# Fitting an antibody to a helical surface of IF-2

How does an antibody cover a surface on which hydrophobic side chains lie among charges and exposed backbone? Burying the nonpolar groups is favorable, but each polar group that loses its water needs a new partner. Our target, a sequence from translation initiation factor IF-2 of Cyanophyceae, poses this problem across its helices and adjoining loops.

Target sequence: MGFVDIAIADLAADYGVSVETVCAWCDRLGIRYTSPQTRLPLEDAKAIILALTTPAPANDQPDTPQS

Starting antibody Fv: VH: QVQLPESGPRLVKPSETLSLTCSVSGESVINGRNMWTWIRQHPGKGLEWIGNILGNVHTNYSPSLKTRLTISIDTSKNQFYLRLNSATAADTAVYYCARLRLVPQSDSFTFNYMDVWGQGTTVTVSS VL: DIVMTQSPLSLPVTPGEPASISCRSSQSVQRSPGKNDLDWYLQKPGQSPQLLIYLASNRFSGVPDRFSGSGSGTYFTLKISRVEAEDVGVYYCMQSRELPYTFGQGTKVEIK

This is the structural model for those sequences.
Amino acid sequence: MGFVDIAIADLAADYGVSVETVCAWCDRLGIRYTSPQTRLPLEDAKAIILALTTPAPANDQPDTPQS
Amino acid sequence: QVQLPESGPRLVKPSETLSLTCSVSGESVINGRNMWTWIRQHPGKGLEWIGNILGNVHTNYSPSLKTRLTISIDTSKNQFYLRLNSATAADTAVYYCARLRLVPQSDSFTFNYMDVWGQGTTVTVSS
Amino acid sequence: DIVMTQSPLSLPVTPGEPASISCRSSQSVQRSPGKNDLDWYLQKPGQSPQLLIYLASNRFSGVPDRFSGSGSGTYFTLKISRVEAEDVGVYYCMQSRELPYTFGQGTKVEIK
């Protein structure tokens, strides 16, 4: 099948986010990389894009204290 | 309110495929902030993570089960599935589905937690 | 794989008294300074697990303030300041620092 891969730095630029943001998603999704030039295969890039393009819930605030 | 009932056969013969369904109600199964997760608990034992899926695009599998394991989504039914081939008695357990919420906190940090669990379904693998 | 080890495995308690459960990991579960990928779950008798604490020390919504979590790196503690009858069940720590995610063996808390 036709495959498109993309470097982390290019994915970040395409979606208007920092390289650090894309790397944080790679870490959490279990996607390996070594540098911003690491080329992500299609499936990994799609997963990161899905995460980047999902709207935050209205009250989703990280580290919001429960007490 | 999100609910995750599990369903499937309670008895599976050795060498057959263990197949379970988690029905997601209250939100879409396609959500980039949720990894849909399978956990199991052997009789009298603790919890074991089996794997998860983000939308229909990305899966992670426990290495001990990876060669036999498939996790998939049906968006039209708003369900996700567990299929474990070549079942043995060691696969006898209570199986839970869970929502793993992904929370971006800053540019460099995202965390997760499993905040919604199904009620569990018991599967016995026996001749 | 990161191995999670809980102590004690069985914890009989008197209502109104404090309880403490420890969890050790075979390697660090710290993701960044002050951020540890360590959660605590409670499985009450006959129920599915429920989230209590995330990122080592944050109480999940609706969890009573008698529950507190602490620790970093490889050693973590869950404390119950005054045990109530509804707190009985099996407590599990879980790491999500790396795949596969792994749980401790569980600590059974019961009224003596």

All structures and binding outcomes here are computed, not measured. Residues are numbered sequentially along each chain, without an antibody numbering scheme. Each variant is made from, and compared with, the best design so far, which we call the reference.

## 1. Heavy-chain F109L

Our first entry changes F109 in CDR-H3, which only grazes target A24 and R28. Predicted verdict: an impaired binder.

Leucine grazes A24 alone. Heavy-chain S108 gains packing on target E20, but heavy-chain D107 loses its backbone-to-backbone hydrogen bond with target T21. The ring may help shape the loop, and it stays.

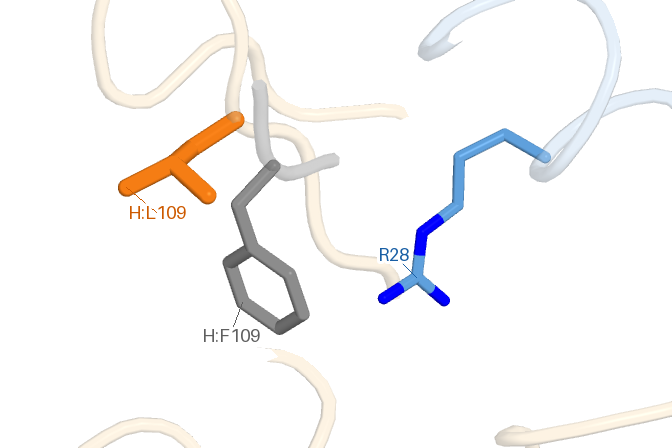
Heavy-chain F109L near target R28, with the old side chain gray, the new one orange and the target blue. These views use one predicted model apiece and draw its polar contacts as dashes; only those that persist from model to model count as bonds in the text.

## 2. Light-chain R59G

R59 in CDR-L2 brushes target Q66. Predicted affinity for the glycine variant stays about the same.

Glycine makes no lasting target contact, so the arginine's touch probably contributes little. The reference is unchanged.

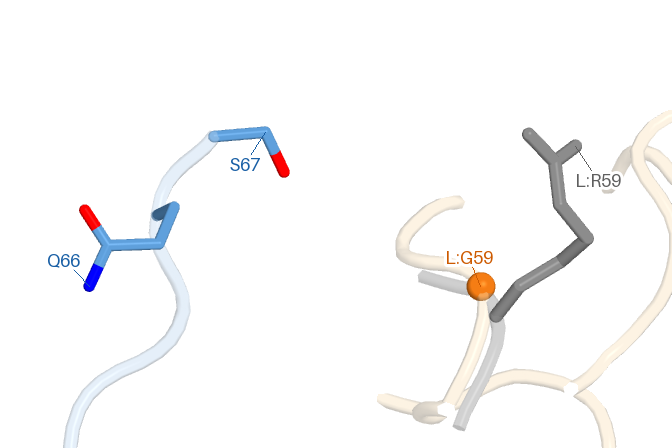
Light-chain R59G with target Q66 and S67.

## 3. Heavy-chain G32A

Let's talk about G32A in CDR-H1, where the glycine backbone hydrogen-bonds to target T54. The change hurts predicted binding.

Alanine rests against target L50 and T54, and light-chain R31 gains a salt bridge with target D27. However, the bond to T54 disappears, as does the backbone pairing of heavy-chain D107 with target T21. Even a methyl group seems to disturb the fit, so glycine stays.

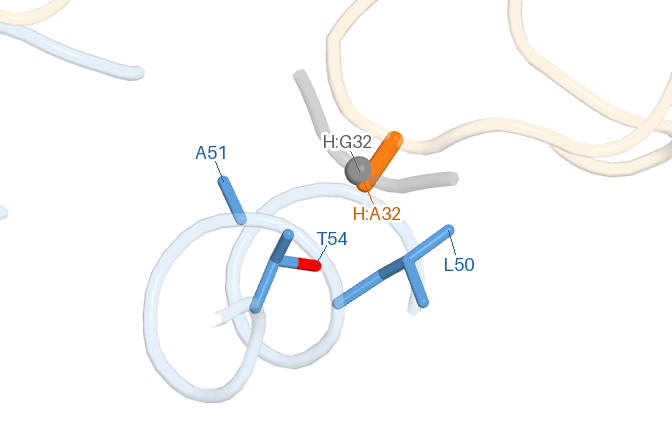
Heavy-chain G32A with target L50, A51 and T54.

## 4. Light-chain R59D

This entry reverses the charge of the arginine that brushes target Q66. Predicted verdict: a roughly equivalent binder.

Aspartate finds no stable partner on the target. With positive, neutral and negative residues faring alike, charge appears unimportant here. We keep R59.

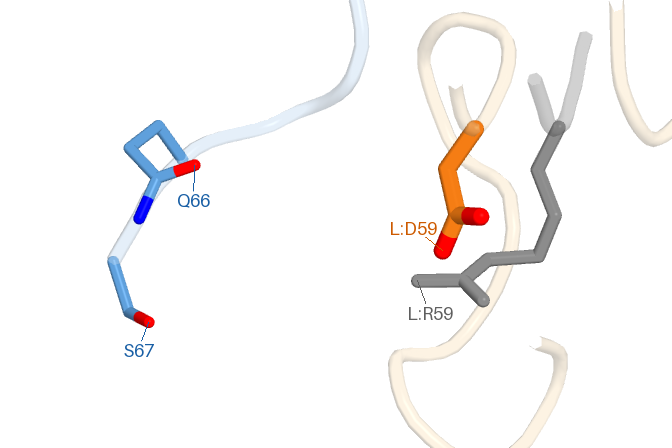
Light-chain R59D with target Q66 and S67.

## 5. Heavy-chain T110V

T110 in CDR-H3 lies against target W25 and R28, and its backbone hydrogen-bonds to R28. Predicted affinity for the valine variant goes up, and it becomes the reference.

Valine keeps those contacts and adds target A24. Light-chain S96 gains a hydrogen bond to R28, while heavy-chain R33 loses its packing on W25. Valine has nearly threonine's shape, with a methyl replacing the hydroxyl, which plausibly suits the nonpolar surface of A24 and W25.

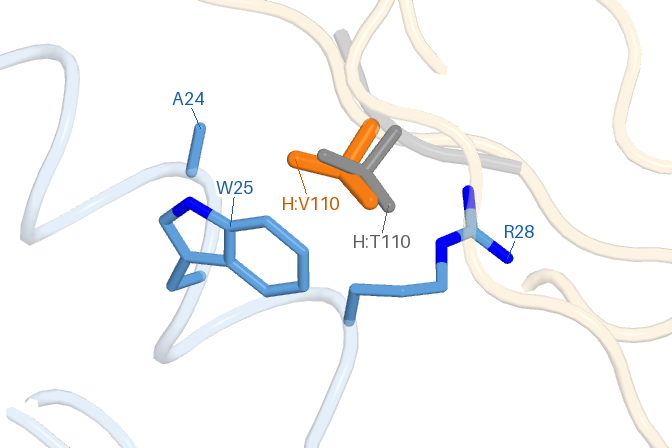
Heavy-chain T110V with target A24, W25 and R28.

## 6. Heavy-chain G32L

Now consider leucine in place of the glycine whose backbone bonds to target T54. It hurts predicted binding severely.

Leucine meets target L50, but the hydrogen bond is gone. Heavy-chain L54 and H58 come off target A47, and heavy-chain L102 leaves target R28. The bulk probably shifts the binder, and new contacts with target E20, W25 and D27 do not compensate.

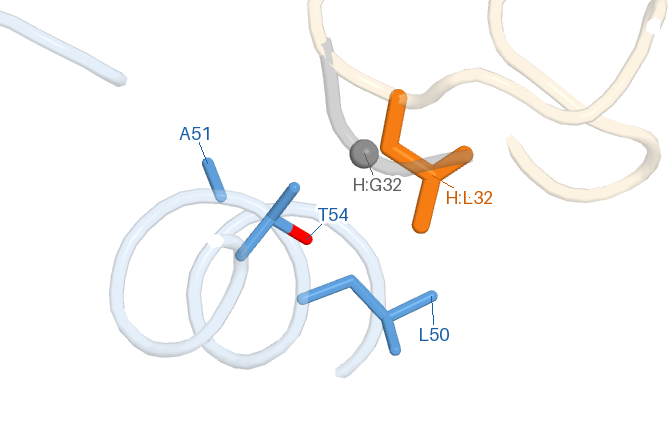
Heavy-chain G32L with target L50, A51 and T54.

## 7. Heavy-chain R33K

The next entry concerns R33 in CDR-H1, which hydrogen-bonds to the backbone of target A51 and T54 and leans on T54. Predicted verdict: a greatly impaired binder.

The variant cannot be placed reliably on the target, so we cannot read its contacts. Lysine preserves the charge, which suggests that charge alone cannot replace arginine's flat guanidinium group and its several hydrogen-bond donors.

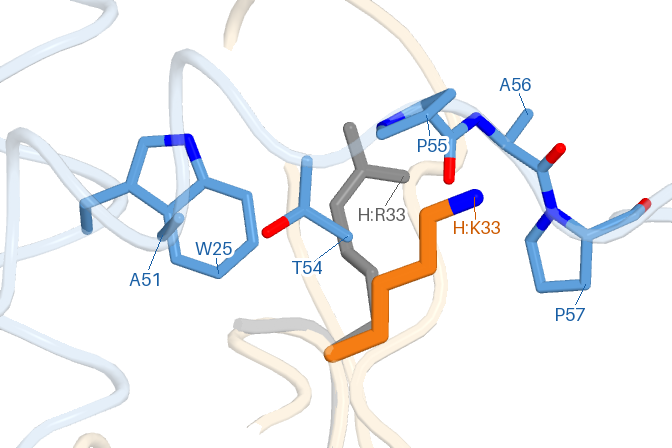
Heavy-chain R33K laid onto the reference pose, with target W25, A51 and T54 through P57.

## 8. Heavy-chain N112R

In the reference, N112 of CDR-H3 sits against target R28. Predicted affinity for the arginine variant falls sharply.

The binder adopts a different pose, in which R112 forms a salt bridge with target D14 and hydrogen-bonds to the backbone of target A13 and D14. A long cation beside R28 may disfavor the original arrangement. Attractive new contacts need not mean a better interface.

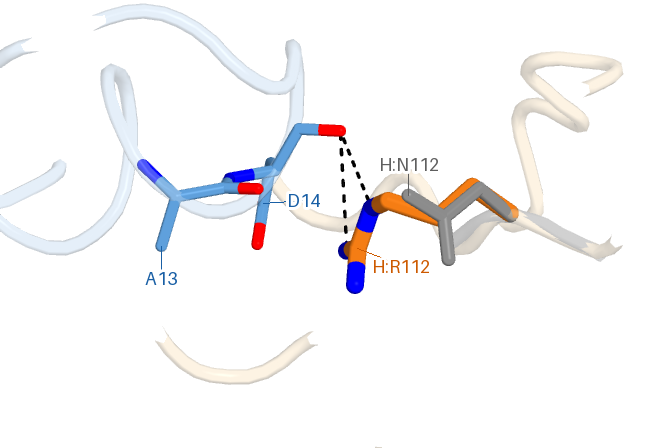
Heavy-chain N112R with target A13 and D14, the reference binder laid onto the new pose.

## 9. Heavy-chain R33V

Let's turn to valine in place of the arginine that bonds to the backbone of target A51 and T54. It hurts predicted binding.

Valine still touches T54, but its side chain cannot donate hydrogen bonds, which likely accounts for the loss. The contacts do not explain why it costs less than lysine. R33 stays.

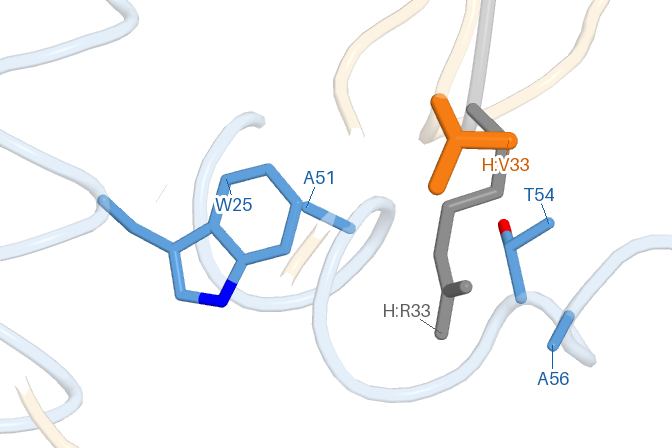
Heavy-chain R33V with target W25, A51, T54 and A56.

## 10. Heavy-chain G32N

This entry puts a polar side chain on the glycine that bonds to target T54. Predicted verdict: a much weaker binder.

Asparagine lies against target L50 and T54 without the backbone bond. As with leucine, contacts form elsewhere while packing on target A47 and R28 is lost. Polar and nonpolar replacements both suffer, pointing to glycine's small size or backbone freedom.

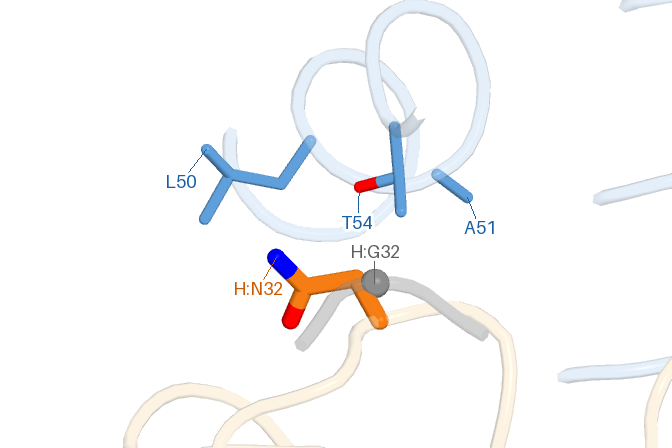
Heavy-chain G32N with target L50, A51 and T54.

## 11. Heavy-chain L54V

L54 in CDR-H2 covers target L29 and A47. Predicted affinity for the shorter valine is essentially unchanged.

Valine reaches only L29. Other packing on target A47 and R28 is lost too, but heavy-chain I30 meets target L50, heavy-chain R33 regains target W25, and heavy-chain H58 hydrogen-bonds to target D44. Gains and losses may cancel. We keep leucine.

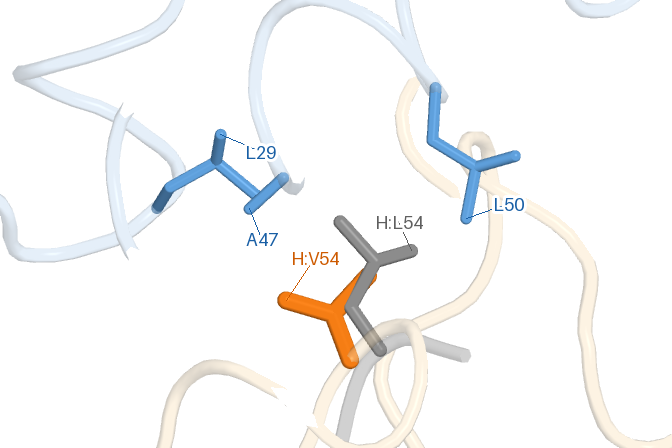
Heavy-chain L54V with target L29, A47 and L50.

## 12. Heavy-chain V110Q

Let's talk about V110Q, replacing the valine that contacts target A24, W25 and R28. It leaves predicted binding about where it was.

Glutamine retains packing on A24 and W25 and the backbone bond to R28. Some contacts with target R28 and T21 go, while heavy-chain S108 reaches target E20. Since glutamine is polar, covering A24 and W25 may matter more than being strictly hydrophobic. Valine stays.

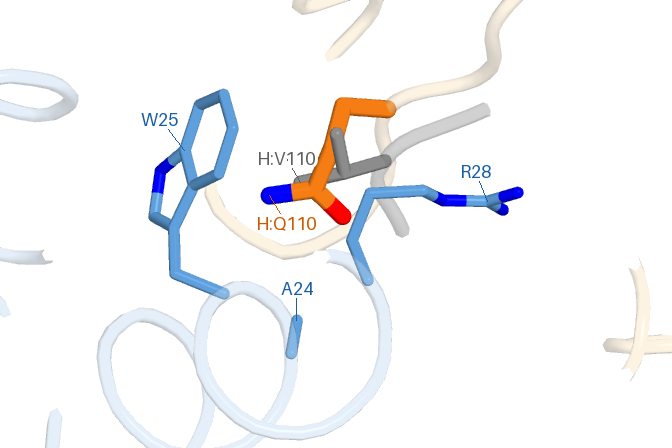
Heavy-chain V110Q with target A24, W25 and R28.

## 13. Heavy-chain N112S

This entry shortens the residue that sits against target R28. Predicted verdict: an improved binder, which becomes the reference and also carries T110V.

Serine only skims R28, so added contact does not explain the gain. A smaller residue may ease crowding around the target arginine, an idea consistent with the poor showing of N112R.

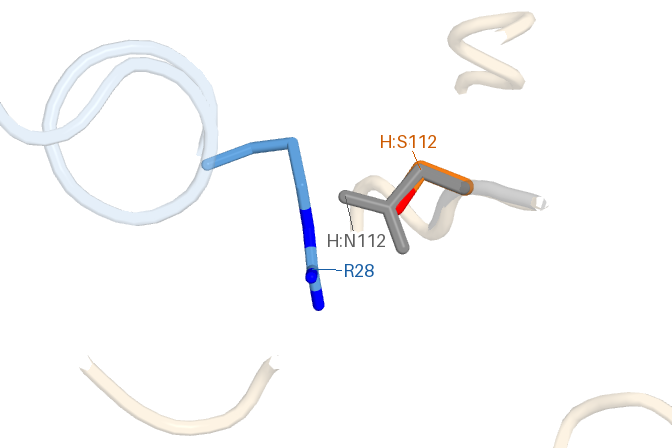
Heavy-chain N112S with target R28.

## 14. Heavy-chain V57I

V57 in CDR-H2 rests on target K46 and A47. Predicted affinity for the isoleucine variant holds roughly steady.

Isoleucine also reaches target L50, and heavy-chain R33 picks up target P57. The extra packing apparently adds little, and we keep valine.

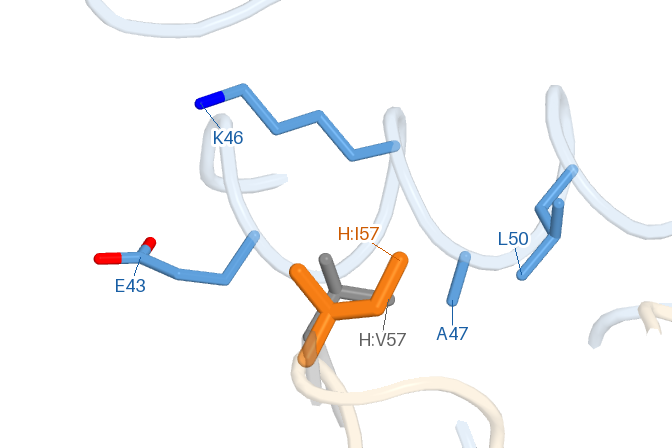
Heavy-chain V57I with target E43, K46, A47 and L50.

## 15. Heavy-chain M35Q

Consider M35Q in CDR-H1, where the reference methionine makes only glancing contact with target L29. It has no clear effect on predicted binding.

Glutamine packs more fully against L29, though the cost of desolvating an amide may offset that. Methionine stays.

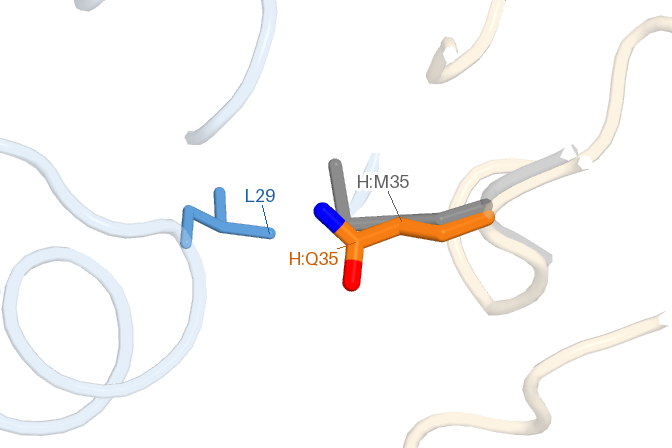
Heavy-chain M35Q with target L29.

## 16. Heavy-chain H58F

This entry changes H58 in CDR-H2, which hydrogen-bonds to the backbone of target L29 and packs against target I31 and A47. Predicted verdict: a severely impaired binder.

No dependable bound structure emerges. Phenylalanine supplies a ring but lacks histidine's nitrogens, so the missing hydrogen bond, perhaps with the added bulk, is a plausible cause.

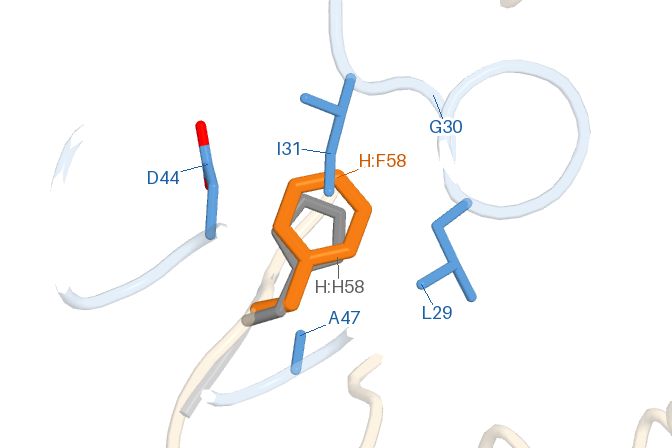
Heavy-chain H58F laid onto the reference pose, with target L29, G30, I31, D44 and A47.

## What this target wants

The best design carries heavy-chain T110V/N112S and is predicted to bind far better than the start.

Final sequence: VH: QVQLPESGPRLVKPSETLSLTCSVSGESVINGRNMWTWIRQHPGKGLEWIGNILGNVHTNYSPSLKTRLTISIDTSKNQFYLRLNSATAADTAVYYCARLRLVPQSDSFVFSYMDVWGQGTTVTVSS VL: DIVMTQSPLSLPVTPGEPASISCRSSQSVQRSPGKNDLDWYLQKPGQSPQLLIYLASNRFSGVPDRFSGSGSGTYFTLKISRVEAEDVGVYYCMQSRELPYTFGQGTKVEIK

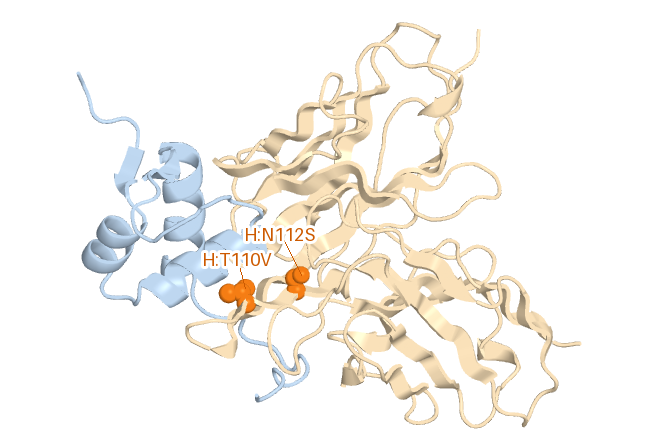
The final complex, with the target pale blue, the binder pale orange and side chains that differ from the start as orange spheres.

The predictions favor preserving hydrogen bonds that involve backbone. In the heavy chain, that means glycine at 32 for target T54, arginine at 33 for target A51 and T54, and histidine at 58 for target L29.

In CDR-H3, they favor phenylalanine over leucine at 109, valine or glutamine at 110 to cover target A24 and W25, and a small serine at 112 beside target R28. Light-chain D37 and S96 give R28 its polar partners. The final model also contacts the target's tail around P62 to P65, though no variant tests those contacts directly.

Heavy-chain 35, 54 and 57 and light-chain 59 tolerate the changes tried without predicted gain. The predictions argue against adding a side chain at heavy-chain 32, placing a bulky cation beside target R28, and making seemingly conservative swaps that sacrifice hydrogen-bonding groups aimed at the target's backbone.